Designing a minibinder against 7,8-dihydroneopterin aldolase

The target, 7,8-dihydroneopterin aldolase from Pseudomonadota: MKLETTEAPALAPAPRKARPLRTATFSAPPLAGDDTIFLRGLRVEALIGVYEHERHAPQPLVIDLELGLTHSRACFSDNLNDAVDYGAVVAAVRRHAMLNRCELLEAFAQNVADTLLDDFELLSVAVHVSKPGIFDVADSVGVSIRRRRTRA

The starting binder, 64 residues long: DEEYEEARRKFLARIKFARSLLNREPEPTEEMQKRLDKLEELEEKAEESGQDIDALYEELVAAF

The predicted pose of the binder on its target:
Amino acid sequence: MKLETTEAPALAPAPRKARPLRTATFSAPPLAGDDTIFLRGLRVEALIGVYEHERHAPQPLVIDLELGLTHSRACFSDNLNDAVDYGAVVAAVRRHAMLNRCELLEAFAQNVADTLLDDFELLSVAVHVSKPGIFDVADSVGVSIRRRRTRA
Amino acid sequence: DEEYEEARRKFLARIKFARSLLNREPEPTEEMQKRLDKLEELEEKAEESGQDIDALYEELVAAF
Repeated sequence: MKLETTEAPALAPAPRKARPLRTATFSAPPLAGDDTIFLRGLRVEALIGVYEHERHAPQPLVIDLELGLTHSRACFSDNLNDAVDYGAVVAAVRRHAMLNRCELLEAFAQNVADTLLDDFELLSVAVHVSKPGIFDVADSVGVSIRRRRTRA
Repeated sequence: DEEYEEARRKFLARIKFARSLLNREPEPTEEMQKRLDKLEELEEKAEESGQDIDALYEELVAAF
């Protein structure tokens, strides 16, 4: 038996209360700088393209994302509430692919970027969309865009 | 006209594609079943002549 007893001081950490971060919001918190969350190689299918055969046959797309963090709090708090929910990010991208009406990769990428900036607390997004294997002599062709939040 | 019929065909291809993605799940949730039902409803509407295809697309987006 140990120290026992316990009950209050020997208690395993019960996460009844996350460490408060309120005072950190008034001090100069660590700058996010160039901190990002990334997703690489997200595979989806979409109806996309300008040609007739592309309107009826889903095409594979590979999507890479870099999401600019507005703050670094999760790095120091280890608190899920301070983190960007990348599962929700994946779901949003998959929804865009499922419902895509755009013909160009550029427009598809812009729509994804707009949604991510609108729905998540992000400073910026980089969206890379590629069509793998459509040429014998190249691994892929695609578009890469970067957008920043427009609010001051 | 031909432009309308092309828009209608594109919308129906979208419906078919969305249904195929939802049907890959072996056990549909209640939410997925509502979406499958909405796809069927929109498909039936799009098969009628004179429908506003852009409005049907907005209904599709709102349901997902």

The site centres on the target's hydrophobic Leu47, Pro58, Met98 and Leu99, with charged residues around them. On the binder's first helix, Arg14, Phe17, Ala18 and Leu21 cover this centre, while Glu6, Lys10 and Arg24 form salt bridges with target Arg55, Glu103 and Glu45, respectively. The binder's third helix and terminal Phe64 lie along target Arg95, Met98, Leu99 and Arg101.

Every structure and effect on binding described here comes from computation, not experiment. Each candidate is made from, and compared with, the best design so far, called the parent sequence.

Could Ala13→Val/Phe17→Tyr/Asp54→Glu/Phe64→Tyr boost binding to the target?

Result: No, predicted binding stays about level, and the parent is kept. Val13 reaches target Leu47, His56 and Pro58, where alanine made little contact. Tyr17 gains a hydrogen bond to the backbone of target Glu45 but leaves Ala46 and Leu47. Glu54 retains the salt bridge to target Arg101, and Tyr64 shifts its packing from target Leu99 to Arg95. Gains and losses may cancel.

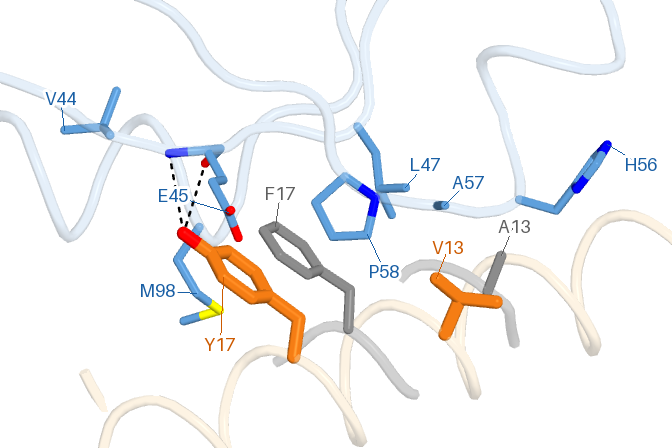
Phe17→Tyr and Ala13→Val near target Glu45, Leu47 and Pro58, with old side chains gray, new ones orange and target residues blue. These views use one predicted model apiece and draw its polar contacts as dashes; the text counts only contacts that most of the models share.

How does Glu6→Arg/Arg14→Tyr/Asp54→Gln/Val61→Tyr affect recognition of the target?

Result: Predicted recognition suffers greatly, and no reliable bound structure emerges. The mutations remove the acids paired with target Arg55 and Arg101 and add two large rings to the interface. Either lost charge pairing or crowding could be responsible.

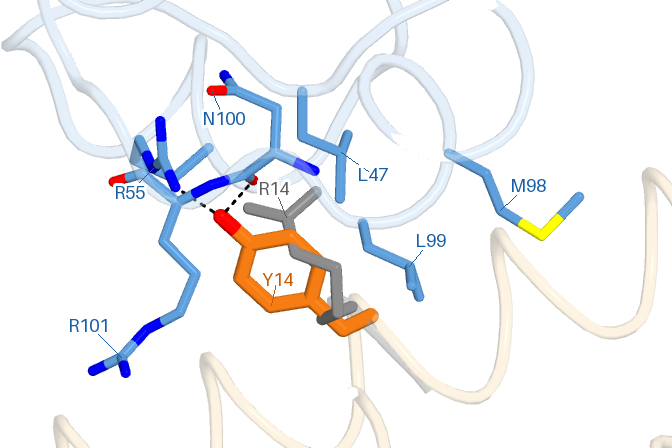
Arg14→Tyr beside target Leu47, Leu99 and Asn100.

Does the Ala13→Met/Arg14→Phe/Arg24→Phe/Leu60→Ala candidate show enhanced affinity over the parent sequence?

Result: No, predicted affinity is sharply diminished, and the binder cannot be placed with confidence. Phe24 cannot form arginine's salt bridge to target Glu45, and Ala60 has less reach toward target Leu99. The added hydrophobic bulk at 13 and 14 does not appear to compensate.

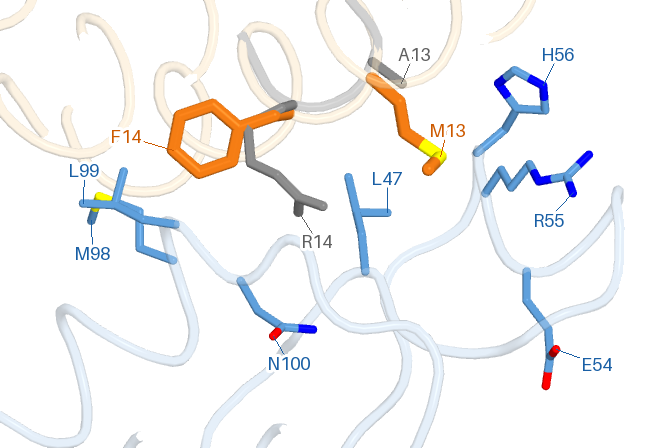
Arg14→Phe and Ala13→Met overlaid on the parent's pose, near target Leu47, His56 and Leu99.

Could Phe64→Glu cost the binder some of its grip on the target?

Result: Yes, the modelled grip loosens drastically, leaving the binding position uncertain. The parent's terminal ring rests against target Met98 and Leu99. Glutamate puts a charge beside these nonpolar side chains, probably a poor exchange even with target Arg95 nearby.

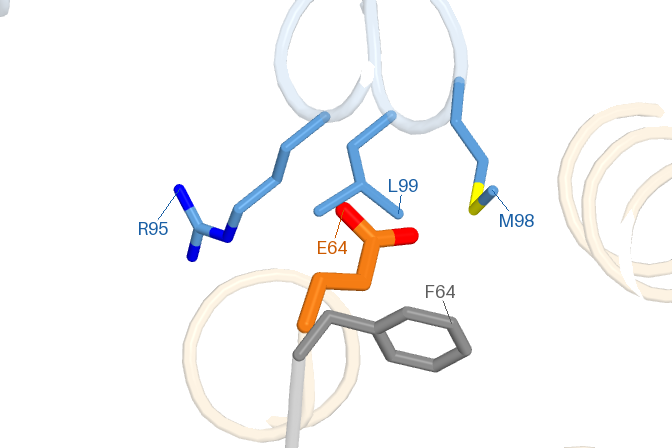
Phe64→Glu overlaid on the parent's pose, beside target Arg95, Met98 and Leu99.

Is Glu6→Ile/Lys10→Leu/Leu22→Ala/Ile53→Glu beneficial, detrimental or neutral?

Result: Strongly detrimental in the prediction, with no dependable model of the complex. Nonpolar residues at 6 and 10 cannot keep the salt bridges to target Arg55 and Glu103. Binder Leu22 and Ile53 have little or no target contact, so replacing them might act through the binder's own fold.

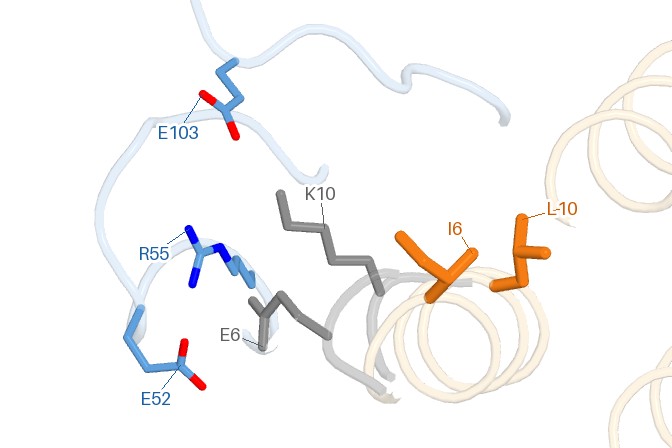
Lys10→Leu and Glu6→Ile overlaid on the parent's pose, near target Glu52, Arg55 and Glu103.

Could Ala13→Leu/Arg14→Met/Phe17→Asn/Asp54→Thr boost binding?

Result: No, it is expected to reduce binding. Leu13 and Met14 meet target Leu47 and Leu99, respectively, but Asn17 gives up the ring's contacts with target Glu45, Ala46 and Met98. Thr54 loses the salt bridge to target Arg101, and binder Glu6 loses its own to Arg55. These losses seem to outweigh a new pairing of binder Glu25 with target Arg94.

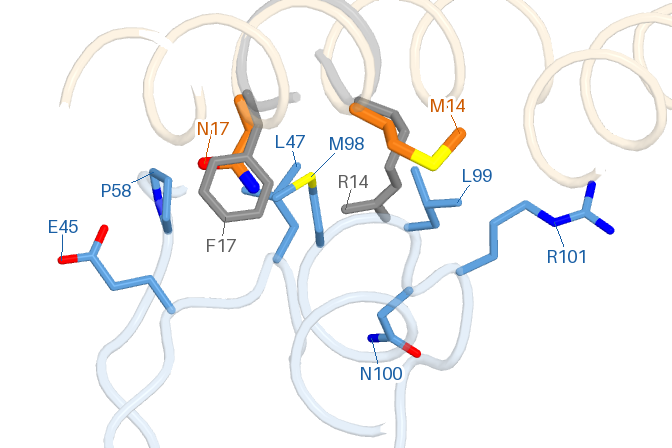
Arg14→Met and Phe17→Asn among target Leu47, Pro58, Met98 and Leu99.

What does Arg14→Glu/Leu21→Ala/Asp54→Glu/Leu60→Val do to recognition?

Result: Computed recognition falls steeply, and the bound arrangement is unresolved. The charge at 14 is reversed, while the leucines touching target Met98 and Leu99 both become shorter residues. Poorer coverage of the hydrophobic centre is a plausible cause, though no single mutation can be blamed.

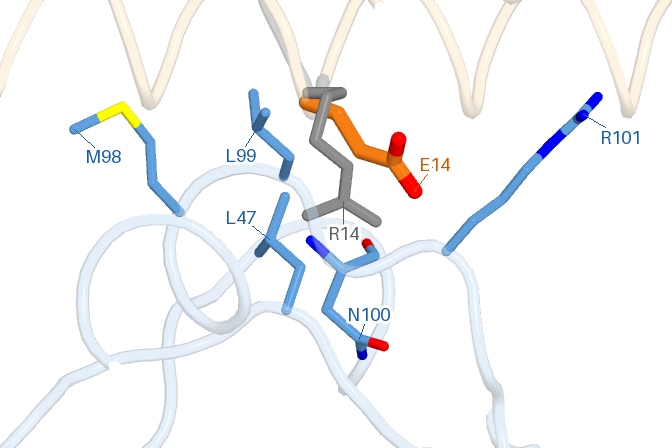
Arg14→Glu overlaid on the parent's pose, near target Leu47, Leu99 and Asn100.

Does the Leu21→Asn candidate show enhanced affinity over the parent sequence?

Result: No, predicted affinity is diminished. Asn21, on the first helix, still lies against target Met98, so the contacts alone do not explain the drop. A small polar amide may be a poorer partner for methionine than leucine is.

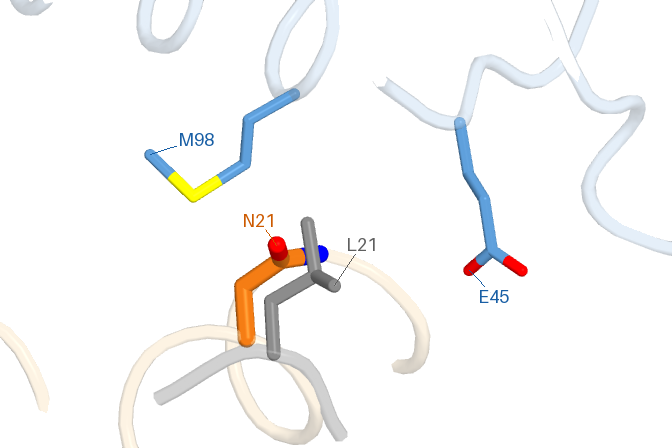
Leu21→Asn beside target Glu45 and Met98.

Could Ala13→Ile/Ile53→Trp/Tyr57→Asp/Leu60→Lys cost the binder some grip?

Result: Yes, the predicted grip is far looser, with no trustworthy placement on the target. In the parent's third helix, Tyr57 lies against target Arg101 and hydrogen-bonds to the backbone of Leu99, which binder Leu60 also touches. Charged replacements probably suit this packing poorly, although the other mutations may contribute.

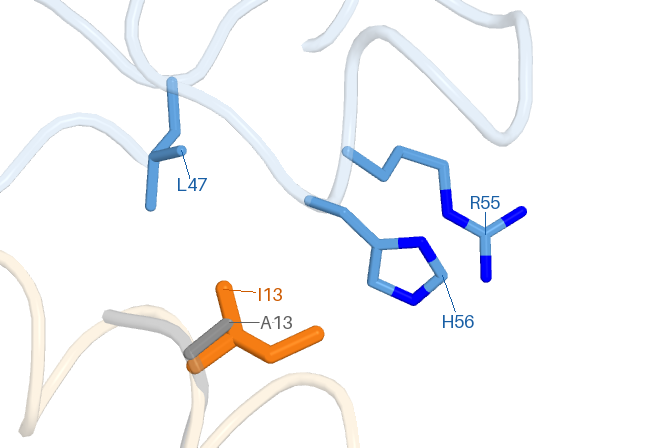
Ala13→Ile near target Leu47, Arg55 and His56.

Which label fits Ala13→Gly/Phe17→Val/Arg24→Tyr/Val61→Glu: beneficial, detrimental or neutral?

Result: Detrimental by a wide computed margin, and the contacts cannot be reliably assigned. Val17 is probably too small to span the surface from target Glu45 to Met98, and Tyr24 lacks the charge that paired with Glu45. Glycine may also destabilise the first helix.

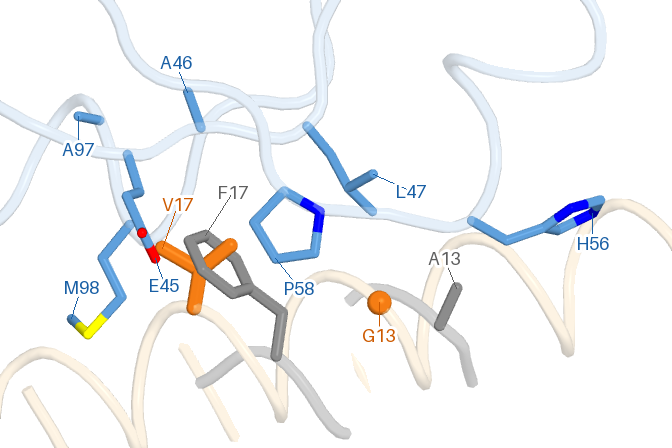
Phe17→Val and Ala13→Gly near target Glu45, Leu47, Pro58 and Met98.

Could Phe17→Tyr alone boost binding?

Result: No, predicted binding drops heavily, and no convincing complex forms in the model. Phe17 sits among target Glu45, Ala46, Leu47, Pro58 and Met98, where an extra hydroxyl may be hard to accommodate. Yet the first candidate carries this mutation without a net loss, so its cost apparently depends on the accompanying residues.

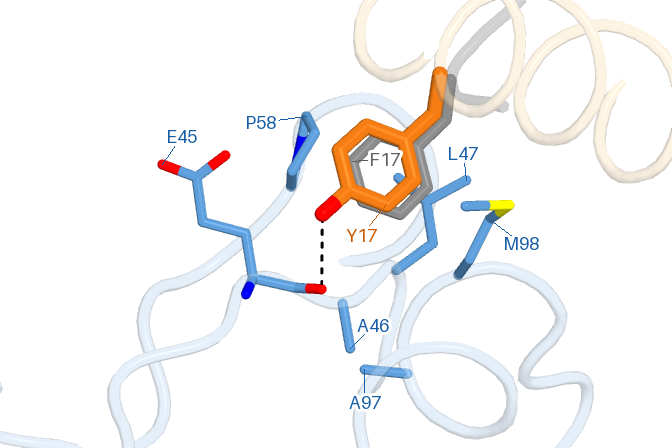
Phe17→Tyr among target Glu45, Ala46, Leu47, Pro58 and Met98.

How does Arg14→Val change the binder's recognition of the target?

Result: Predicted recognition improves, and this candidate becomes the parent sequence. Arginine touched target Leu47, Leu99 and Asn100 and hydrogen-bonded to the Asn100 backbone, whereas valine touches only Leu99. Binder Lys10 no longer sits close to the like charge of target Arg55, though Phe64 loses its backbone hydrogen bond to target Arg95. A compact nonpolar residue may avoid the cost of partly burying a charge, making fewer contacts worthwhile.

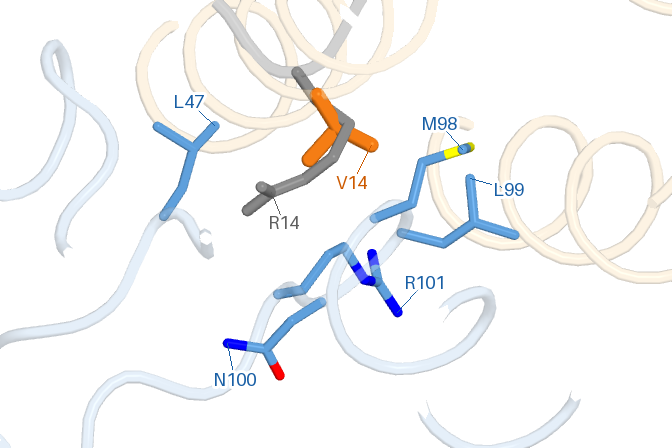
Arg14→Val beside target Leu47, Leu99 and Asn100.

Does the Phe17→Met candidate show enhanced affinity over this new parent sequence?

Result: No, modelled affinity is diminished. Met17 keeps contact with target Glu45, Ala46, Leu47 and Pro58 but no longer reaches Met98. A flexible chain seems less able than a broad, rigid ring to join both sides of the patch.

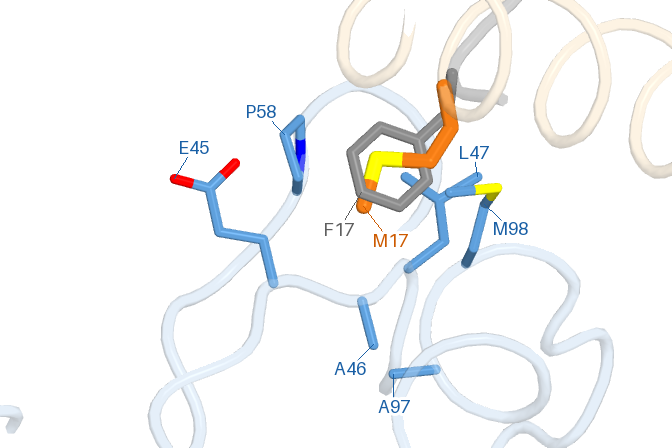
Phe17→Met among target Glu45, Leu47, Pro58 and Met98.

Could Glu6→Arg/Val14→Asn/Lys34→Arg/Glu44→Ala cost the binder some grip?

Result: Yes, the computed grip loosens. Asn14 touches target Leu47 instead of Leu99, and binder Tyr57 loses its hydrogen bond to the Leu99 backbone. Arg6 only grazes target Arg55, and the second-helix positions 34 and 44 make no lasting target contact. Weaker engagement of Leu99 is a likely contributor.

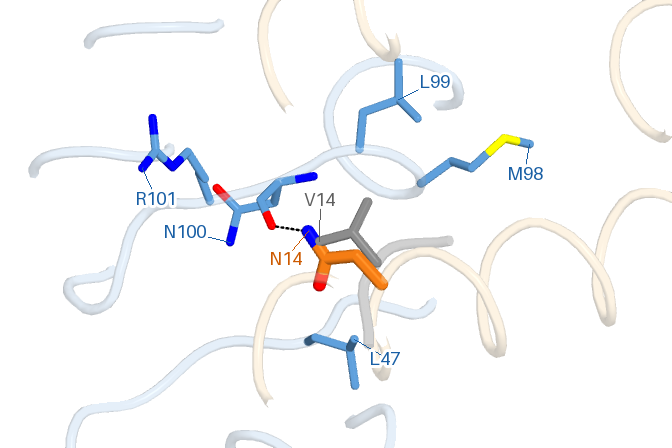
Val14→Asn near target Leu47, Met98 and Leu99.

Is Glu6→Arg on its own beneficial, detrimental or neutral?

Result: About neutral in the prediction, so the parent is unchanged. The salt bridge to target Arg55 disappears, and Arg6 finds no stable partner. That pairing at the edge of the site apparently adds little, which suggests the previous candidate's loss involves its other mutations.

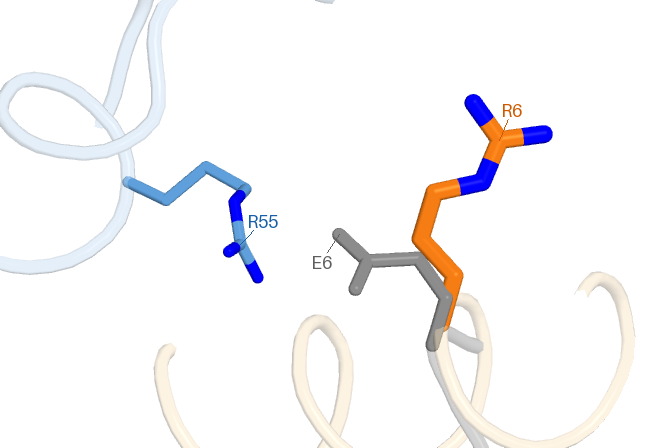
Glu6→Arg with target Arg55.

Could Val14→Lys/Ala18→Pro/Met32→Thr/Glu47→Lys boost binding?

Result: No, binding is expected to be much weaker, and the binder's position becomes uncertain. Lys14 returns a long, charged side chain to the spot facing target Leu99. Proline, which lacks a backbone amide hydrogen, may distort the first helix where Ala18 meets target Met98. Binder positions 32 and 47 have no steady target contacts to lose.

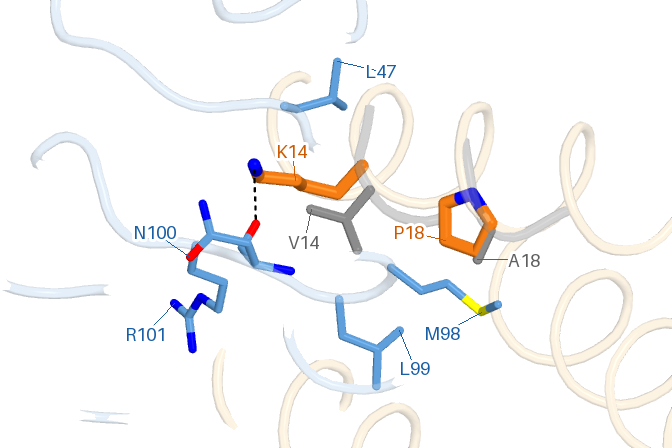
Val14→Lys and Ala18→Pro near target Leu47, Met98 and Leu99.

What is the effect of Glu6→Arg/Leu21→Gln/Asp37→Asn/Tyr57→Trp on recognition?

Result: Predicted recognition improves, and all four mutations are carried forward. Arg6 forms a salt bridge with target Glu103 and rests against Arg55 despite their like charges. Binder Lys10 gives up Glu103 and hydrogen-bonds to the backbone of target Leu47. Trp57 loses tyrosine's hydrogen bond but stays against target Arg101, where a larger ring may suit the flat, positive guanidinium group. Gln21 keeps contact with target Met98, and Asn37 has no regular target partner. The gain cannot be credited to any one mutation.

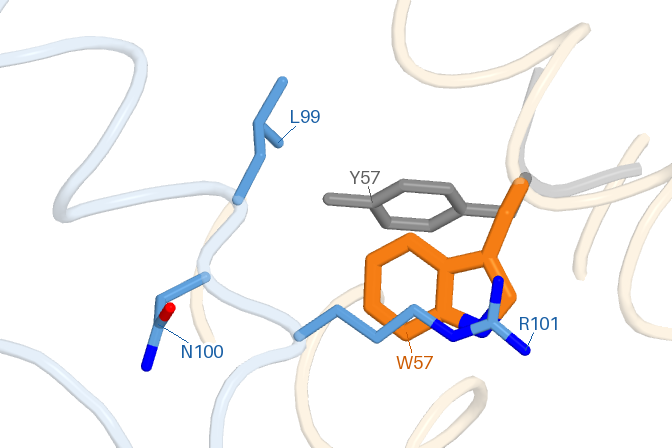
Tyr57→Trp beside target Leu99, Asn100 and Arg101.

The best design overall carries Glu6→Arg/Arg14→Val/Leu21→Gln/Asp37→Asn/Tyr57→Trp. It is predicted to bind far better than the starting binder, with a confidently modelled interface.

Its sequence: DEEYERARRKFLAVIKFARSQLNREPEPTEEMQKRLNKLEELEEKAEESGQDIDALWEELVAAF

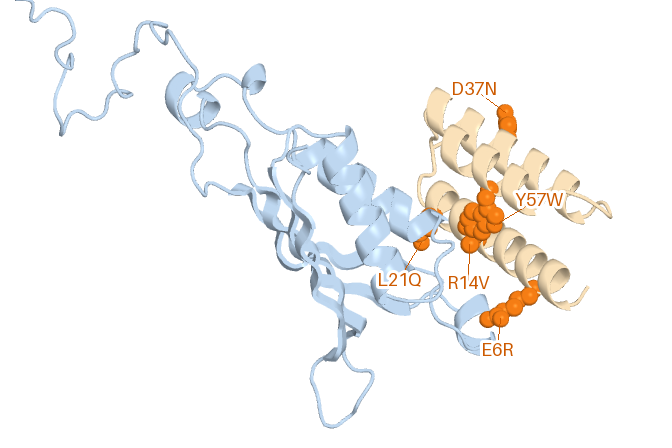
The whole final complex, with the target pale blue, the binder pale orange and side chains that differ from the start as orange spheres.

What does this target want from a binder?

The predictions favor nonpolar coverage of target Leu47, Pro58, Met98 and Leu99. On the binder, that means compact valine at 14, phenylalanine at 17 to span the patch, and an aromatic ring at 64, each supported by a single-mutation comparison. Ala18 and Leu60 complete the packing, though neither is tested alone. Position 21 favors leucine over asparagine, while glutamine is accommodated in the final combination.

Around that centre, the favored design pairs binder Arg24 with target Glu45 and sets Asp54 and an aromatic residue at 57 against target Arg101. Binder Arg6 and Lys10 engage target Glu103 and the Leu47 backbone. The evidence for these comes from combined mutations, and Arg6 alone brings no predicted gain.

The predictions disfavor glutamate at 64 and a lone switch to methionine or tyrosine at 17. More tentatively, they argue against large rings or charges at 14, short or charged residues at 60, loss of the charges at 24 and 54, and glycine or proline within the first helix.